# Editing a minibinder against a VapC toxin

The target is a VapC family toxin from a type II toxin-antitoxin system of the Bacteroidota/Chlorobiota group. Its binding site is mostly helical, with hydrophobic side chains flanked by charged and polar ones.

Target sequence: MSGKRYLLDTNAIILLLRGSKELSKLLTSAEWVGISVVSKLEFLSFRDISQSDKNLFSNFLEKINVLGLHSHDQLLLDLIVRIRTEKSLKLPDAIIAATAINNQATLVSNDKSFSGVTSLNIISNSDDLIVN

The starting binder has 78 residues: MPRRSRPELLAELFRKIGEYYEAAARGASERRLRRILREIEALLREAERAGMPEILIVAFTFFVRSAERALEEARRRQ

Co-folded model of the target and the binder:
């Protein structure tokens, strides 16, 4: 039953907010949509982000689940360490992958570094906008 | 006229967003680009009444408002 729970990485968030056709279709039937707090921080850290964009993003966040990282959540912490050990992922990516697994969600990402992460379900979304 | 279904509205929204990107790439006037954005906003109001998921309404609203800001910033630099 994992096909209706989605965790979006930072690039998927950007594609959705730019009007991605395939992502929009995917989310019409989603039961649960989330992001890691890491992806929230990455979005807010974009060099050219305006206060207006931050306000619009805040409204978007109100409609989804933003999943944090707590020092006492030992199951999540152990999973992050396991993923880094098995795949040598950068820490932000390991947190994102572990968050998806821990929430029984399919990760929506075009980043091939997630390939082969044990227990991770992933969907790629590379062709959903009309380009010049 | 009869209300359009959520899939029909989604298809229309994509068609209009594509029209916006194509017009922008061809250097269309600010007036034409803003007209397309207003048409998208009208579709969004209809989509909201049709019960389209709020995450999509907010995402498409983000698109419109971000595009409007880019147009305003471009005008102020003239």
């Amino acid at each position: 039953m994992s096909g209706k729970r989605y965790l979006l990485d930072t690039n998927a968030i950007i594609l959705l907010l730019r009007g991605s056709k395939e992502l929009s279709k995917l989310l019409t039937s989603a039961e649960w949509v989330g992001i890691s707090v890491v992806s929230k921080l990455e979005f807010l850290s974009f060099r050219d982000i305006s206060q207006s964009d931050k306000n619009l993003f805040s409204n978007f966040l109100e409609k989804i689940n933003v999943l944090g990282l707590h020092s006492h959540d030992q199951l999540l912490l152990d999973l992050i360490v396991r993923i880094r050990t098995e795949k040598s992922l950068k820490l932000p990516d390991a947190i994102i992958a572990a968050t998806a697994i821990n929430n029984q969600a399919t990760l929506v990402s075009n980043d091939k570094s997630f390939s082969g992460v044990t227990s991770l379900n992933i969907i790629s979304n590379s062709d959903d906008l009309i380009v010049n | 006229m009869p209300r359009r279904s959520r899939p029909e509205l989604l298809a229309e929204l994509f068609r209009k967003i594509g029209e916006y990107y194509e017009a922008a790439a061809r250097g269309a006037s600010e007036r034409r680009l803003r007209r397309i954005l207003r048409e998208i906003e009208a579709l969004l109001r209809e989509a909201e009444r049709a019960g389209m998921p709020e995450i999509l309404i907010v995402a498409f609203t983000f698109f419109v408002r971000s595009a409007e800001r880019a147009l305003e910033e471009a005008r102020r630099r003239q």

Plausible as they may seem, all structures and binding effects here are computed, not measured.

The binder's first helix lies along target residues 18 to 25, while its third reaches both that region and target residues 53 to 64. Each trial edits the incumbent, the best design so far. Residues belong to the binder unless marked as the target's.

## The first helix and the loop before it

What does L10F do in the first helix, where leucine rests against target K25? The edited design is predicted to bind better and becomes the incumbent. F10 spans target S24, K25 and T28, and farther off R69 gains a hydrogen bond to target S50 and contact with target S52. The broad ring probably covers surface that leucine cannot reach.

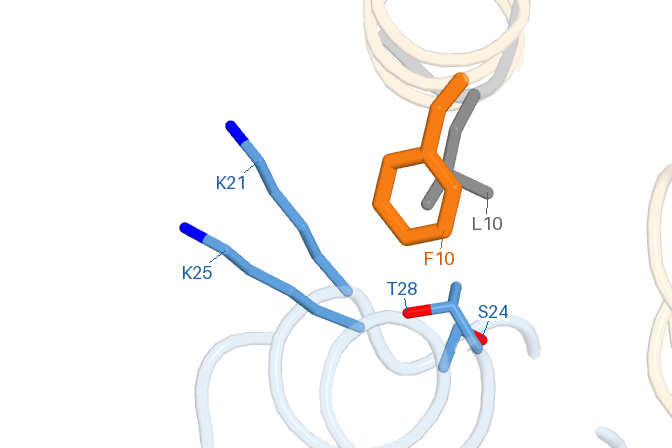
L10F beside target K21, S24, K25 and T28, with the old side chain gray, the new one orange and target residues blue. Throughout, dashed lines are the polar contacts of just the one model drawn; the text follows the consensus of the predictions, so the two can differ.

Can Y21H stand in for a tyrosine that hydrogen-bonds to the backbone of target R18? The calculation disfavors it. H21 only grazes that arginine, and R69 loses contact with target S52. Histidine can form hydrogen bonds, but is probably too short to make this one.

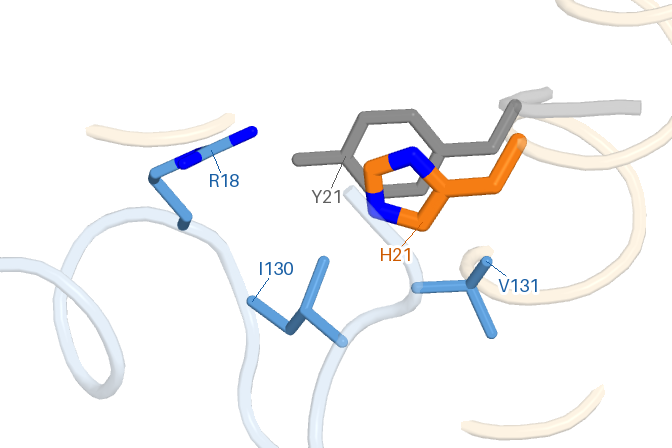
Y21H with target R18, I130 and V131.

Does S5T matter, at a loop serine with no lasting contact with the target? Predicted binding is essentially unchanged, and the incumbent stays. Threonine makes no lasting contact either, so its extra methyl group presumably has nothing to act on.

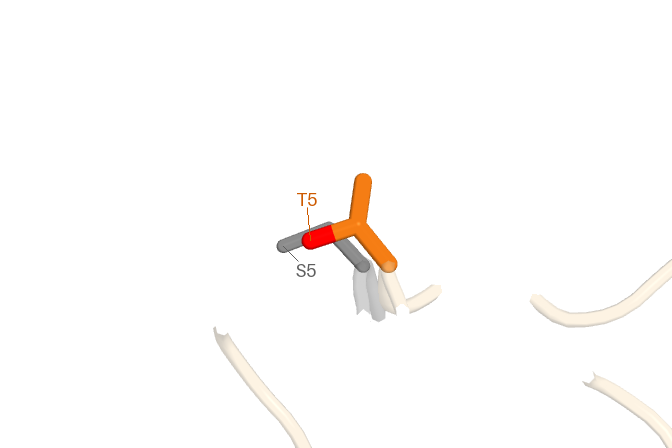
S5T, with no target residue near enough to draw.

What follows from F14H, where phenylalanine lies across target G19, S20, K21 and S24? The result is a better predicted binder, and H14 is carried forward. Histidine touches only target K21, which F10 now reaches too. The shrunken contact does not explain the gain, though a smaller, polar ring may suit this polar patch.

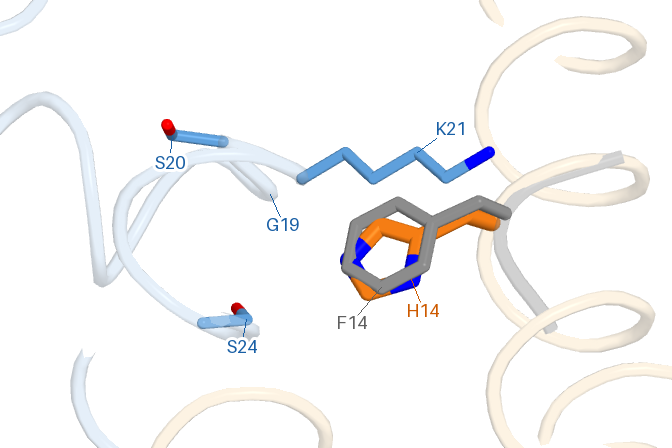
F14H with target G19, S20, K21 and S24.

How does Y21H fare with H14 in place, when tyrosine both bonds to the backbone of target R18 and touches target I130? The design is less likely to bind, by the model. H21 merely brushes target R18, and F10 loses target K21. The same hydrogen bond goes missing in both backgrounds, making its loss the likely cause.

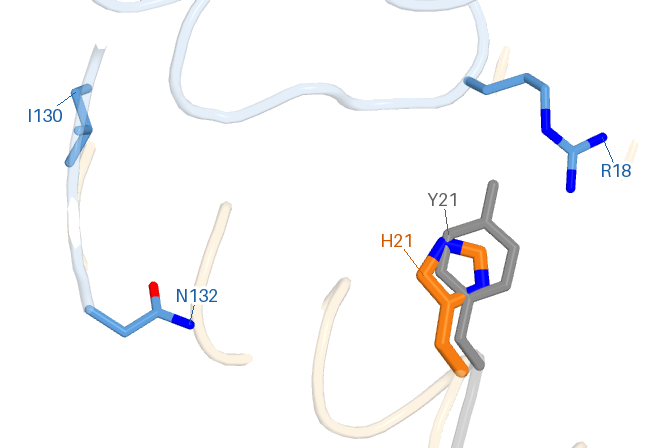
Y21H with target R18, I130 and N132.

## The third helix

What happens with R65M, where arginine leans on target L56? This edit is predicted to bind worse, although methionine still touches that leucine. The contacts leave the result unexplained. Arginine's charge may matter, since target D53 lies on the same helix as that leucine.

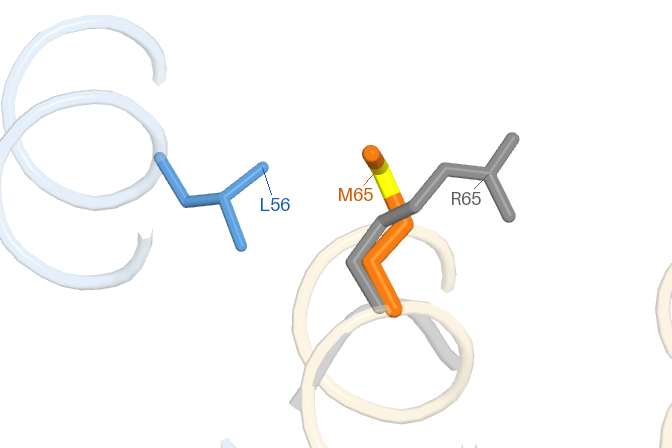
R65M beside target L56.

Will F60Y make a difference, when this phenylalanine only skims target S24? The calculation favors it, and it joins the incumbent. Y60 is just as marginal a contact, but H14 gains a hydrogen bond to the backbone of target G19 and P53 meets target T28, while Y21 loses target I130. The benefit may be indirect, through a small shift in how the binder sits.

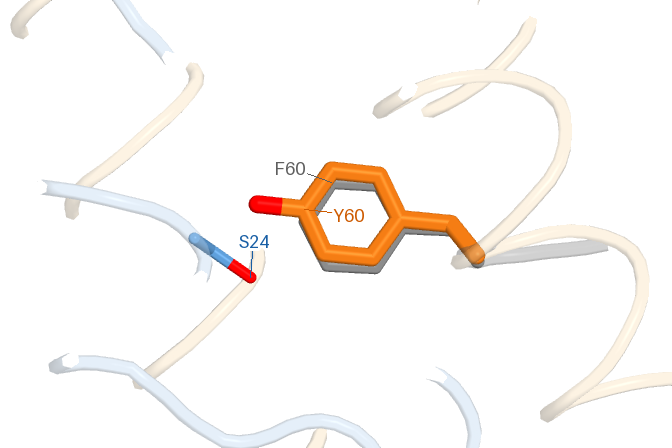
F60Y near target S24.

What about the same substitution at position 62, F62Y, where the ring nestles among target L17, F43, D53, L56 and F57? The model rates the two about equally, so F62 stays. Tyrosine keeps the hydrophobic partners but loses target D53, and R69 loses its hydrogen bond to target S50. The pocket seems to accept the hydroxyl without rewarding it.

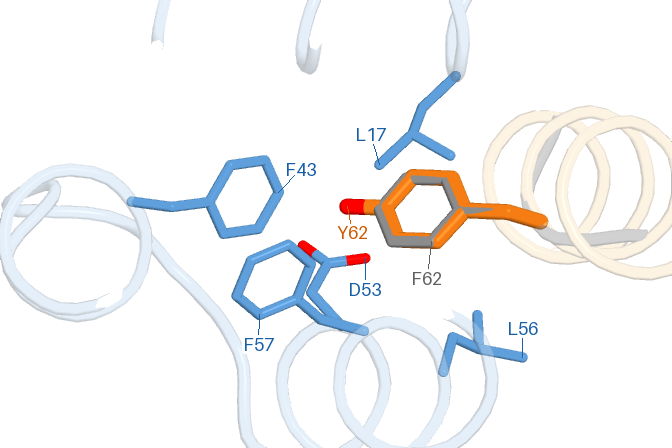
F62Y among target L17, F43, D53, L56 and F57.

How does I55V affect a position that contacts target V33, F60 and I64? Predicted binding hardly moves, and isoleucine is retained. Valine keeps target F60 and I64 and trades target V33 for target L27, which binder L56 now also touches. Either branched hydrophobic side chain appears adequate here.

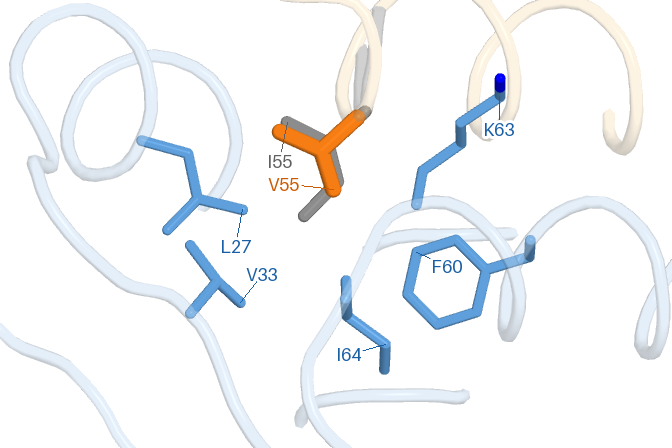
I55V with target L27, V33, F60, K63 and I64.

What comes of F63I, where the ring rests against target R18? It makes a far poorer predicted binder. I63 touches target L17 instead. Both H14 and Y21 lose their hydrogen bonds to the target backbone, and F62 loses target F43, while I17 and Y21 pick up target I130 and V131, respectively. A flat aromatic face suits arginine, and this one may also keep the neighboring contacts aligned.

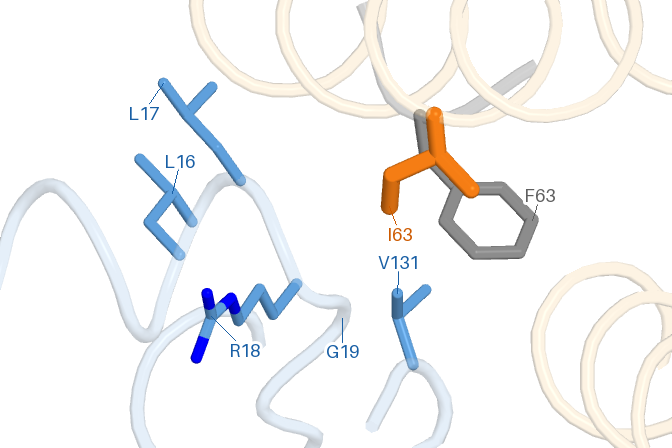
F63I with target L16, L17, R18, G19 and V131.

How is S66E received, at a serine just within reach of target D53 and L56? The calculation strongly disfavors it. Glutamate puts a negative charge close to target D53, R69 loses its hydrogen bond to target S50, and P53 loses target T28. Repulsion between the carboxylates is the likely cause, perhaps compounded by the extra bulk.

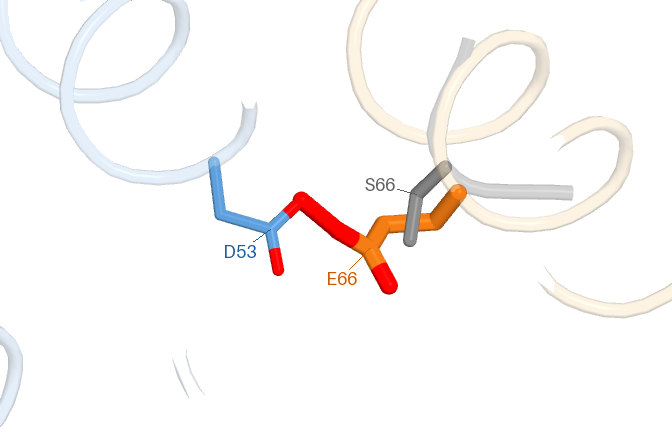
S66E beside target D53.

## Along the target's 18 to 28 stretch

What does F10L do now that the ring covers target K21, S24, K25 and T28? Restoring leucine gives a poorer predicted binder. L10 reaches only target K25 and P53 loses target T28, although Y60 gains a hydrogen bond to target S24. The ring's wider coverage seems to count in this background too.

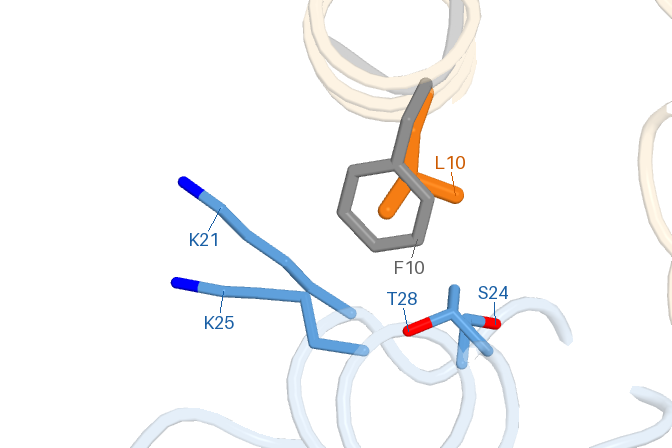
F10L with target K21, S24, K25 and T28.

Could Y21L offer a hydrophobic alternative to tyrosine and its hydrogen bond with the backbone of target R18? By the model, this design is less likely to bind. Leucine only grazes target L129, H14 loses its bond to target G19, and P53 loses target T28. Together with the histidine trials, this suggests that the position needs both length and a hydrogen-bonding tip.

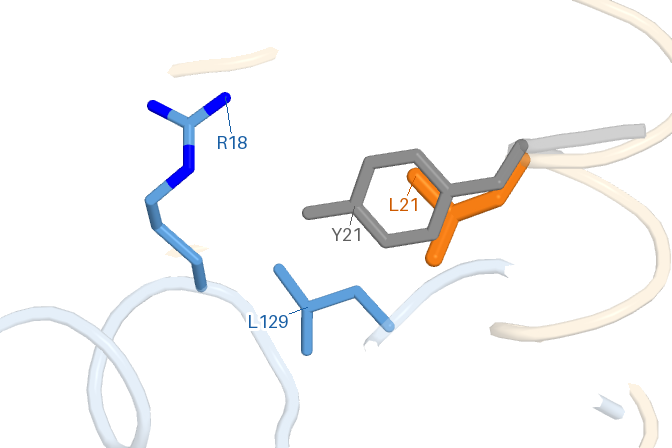
Y21L with target R18 and L129.

What is the effect of L56Q, where the binder's third-helix leucine sits against target S24 and T28? The design is predicted to bind much worse. The binder adopts a different pose, in which Q56 touches target L56. Leucine may help fix the binder's placement in a way that a polar amide cannot, though the changed pose makes any local explanation uncertain.

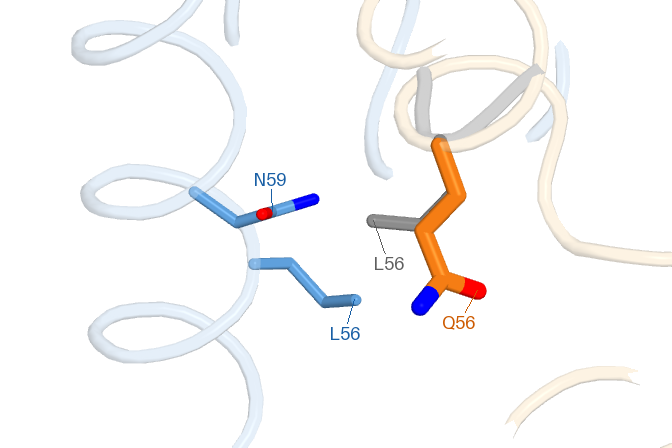
L56Q with target L56 and N59, the old binder laid onto the new pose.

## The rings at positions 10 and 62

How does F10A change things, at the ring lying over target K21, S24, K25 and T28? The design is far less likely to bind, by the model. Alanine keeps no consistent contact with the target. The predicted order of phenylalanine, then leucine, then alanine suggests that this position rewards nonpolar surface.

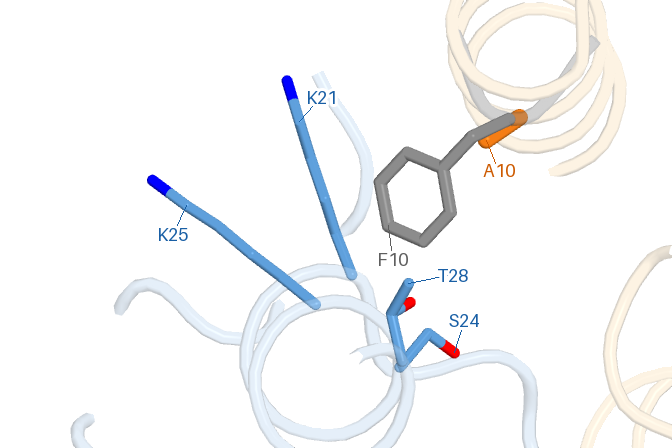
F10A with target K21, S24, K25 and T28.

Where does F62N lead, at the ring surrounded by target L17, F43, D53, L56 and F57? The edit is heavily disfavored by the calculation. Asparagine retains only target L17 and L56. V58 loses target N59 and R69 loses its bond to target S50, while binder L56 gains target L27. Since tyrosine is tolerated, the pocket probably needs a large ring, which a small amide cannot replace.

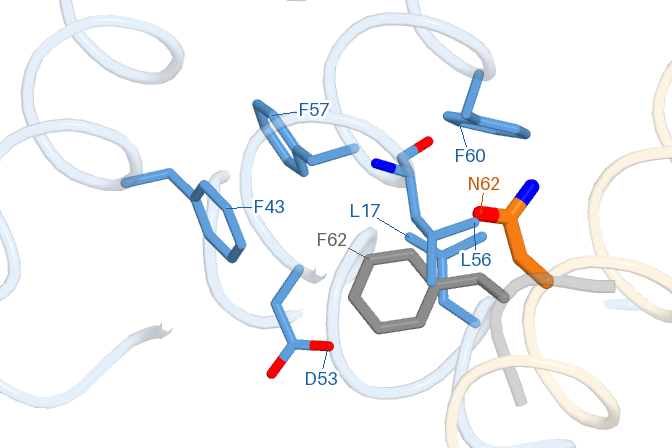
F62N among target L17, F43, D53, L56, F57 and F60.

## The interface as a whole

The best design is L10F+F14H+F60Y. It is predicted to bind far better than the start, and its modelled interface is confident.

Final sequence: MPRRSRPELFAELHRKIGEYYEAAARGASERRLRRILREIEALLREAERAGMPEILIVAYTFFVRSAERALEEARRRQ

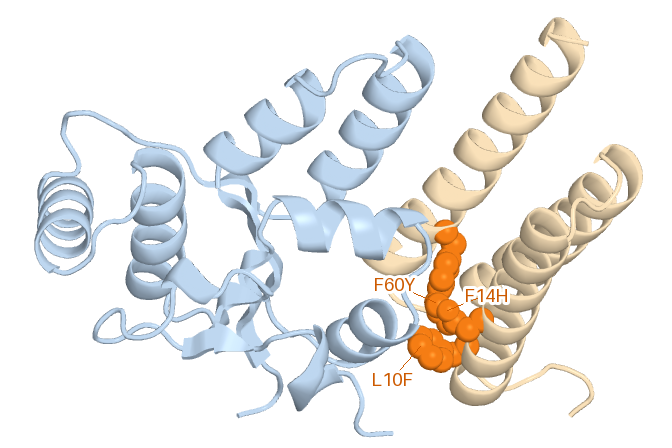
The final complex, with the target pale blue, the binder pale orange and side chains that differ from the start as orange spheres.

On the first helix, the predictions favor a broad ring at 10 over target K21, S24, K25 and T28. They prefer histidine at 14 and tyrosine at 21, which in the final model bond to the backbones of target G19 and R18, respectively.

On the third helix, they favor phenylalanine or tyrosine in the hydrophobic pocket at 62, phenylalanine against target R18 at 63, leucine at 56, and isoleucine or valine at 55. Tyrosine is preferred at 60 and arginine at 65, for less clear reasons. Salt bridges from E54 to target K63 and from R69 to target D53 flank this core, though neither position is tested.

The calculations argue against shrinking the rings at 10 and 62, replacing the ring at 63 with isoleucine, giving up the hydrogen bond at 21, putting a polar amide at 56, or placing a negative charge at 66 beside target D53.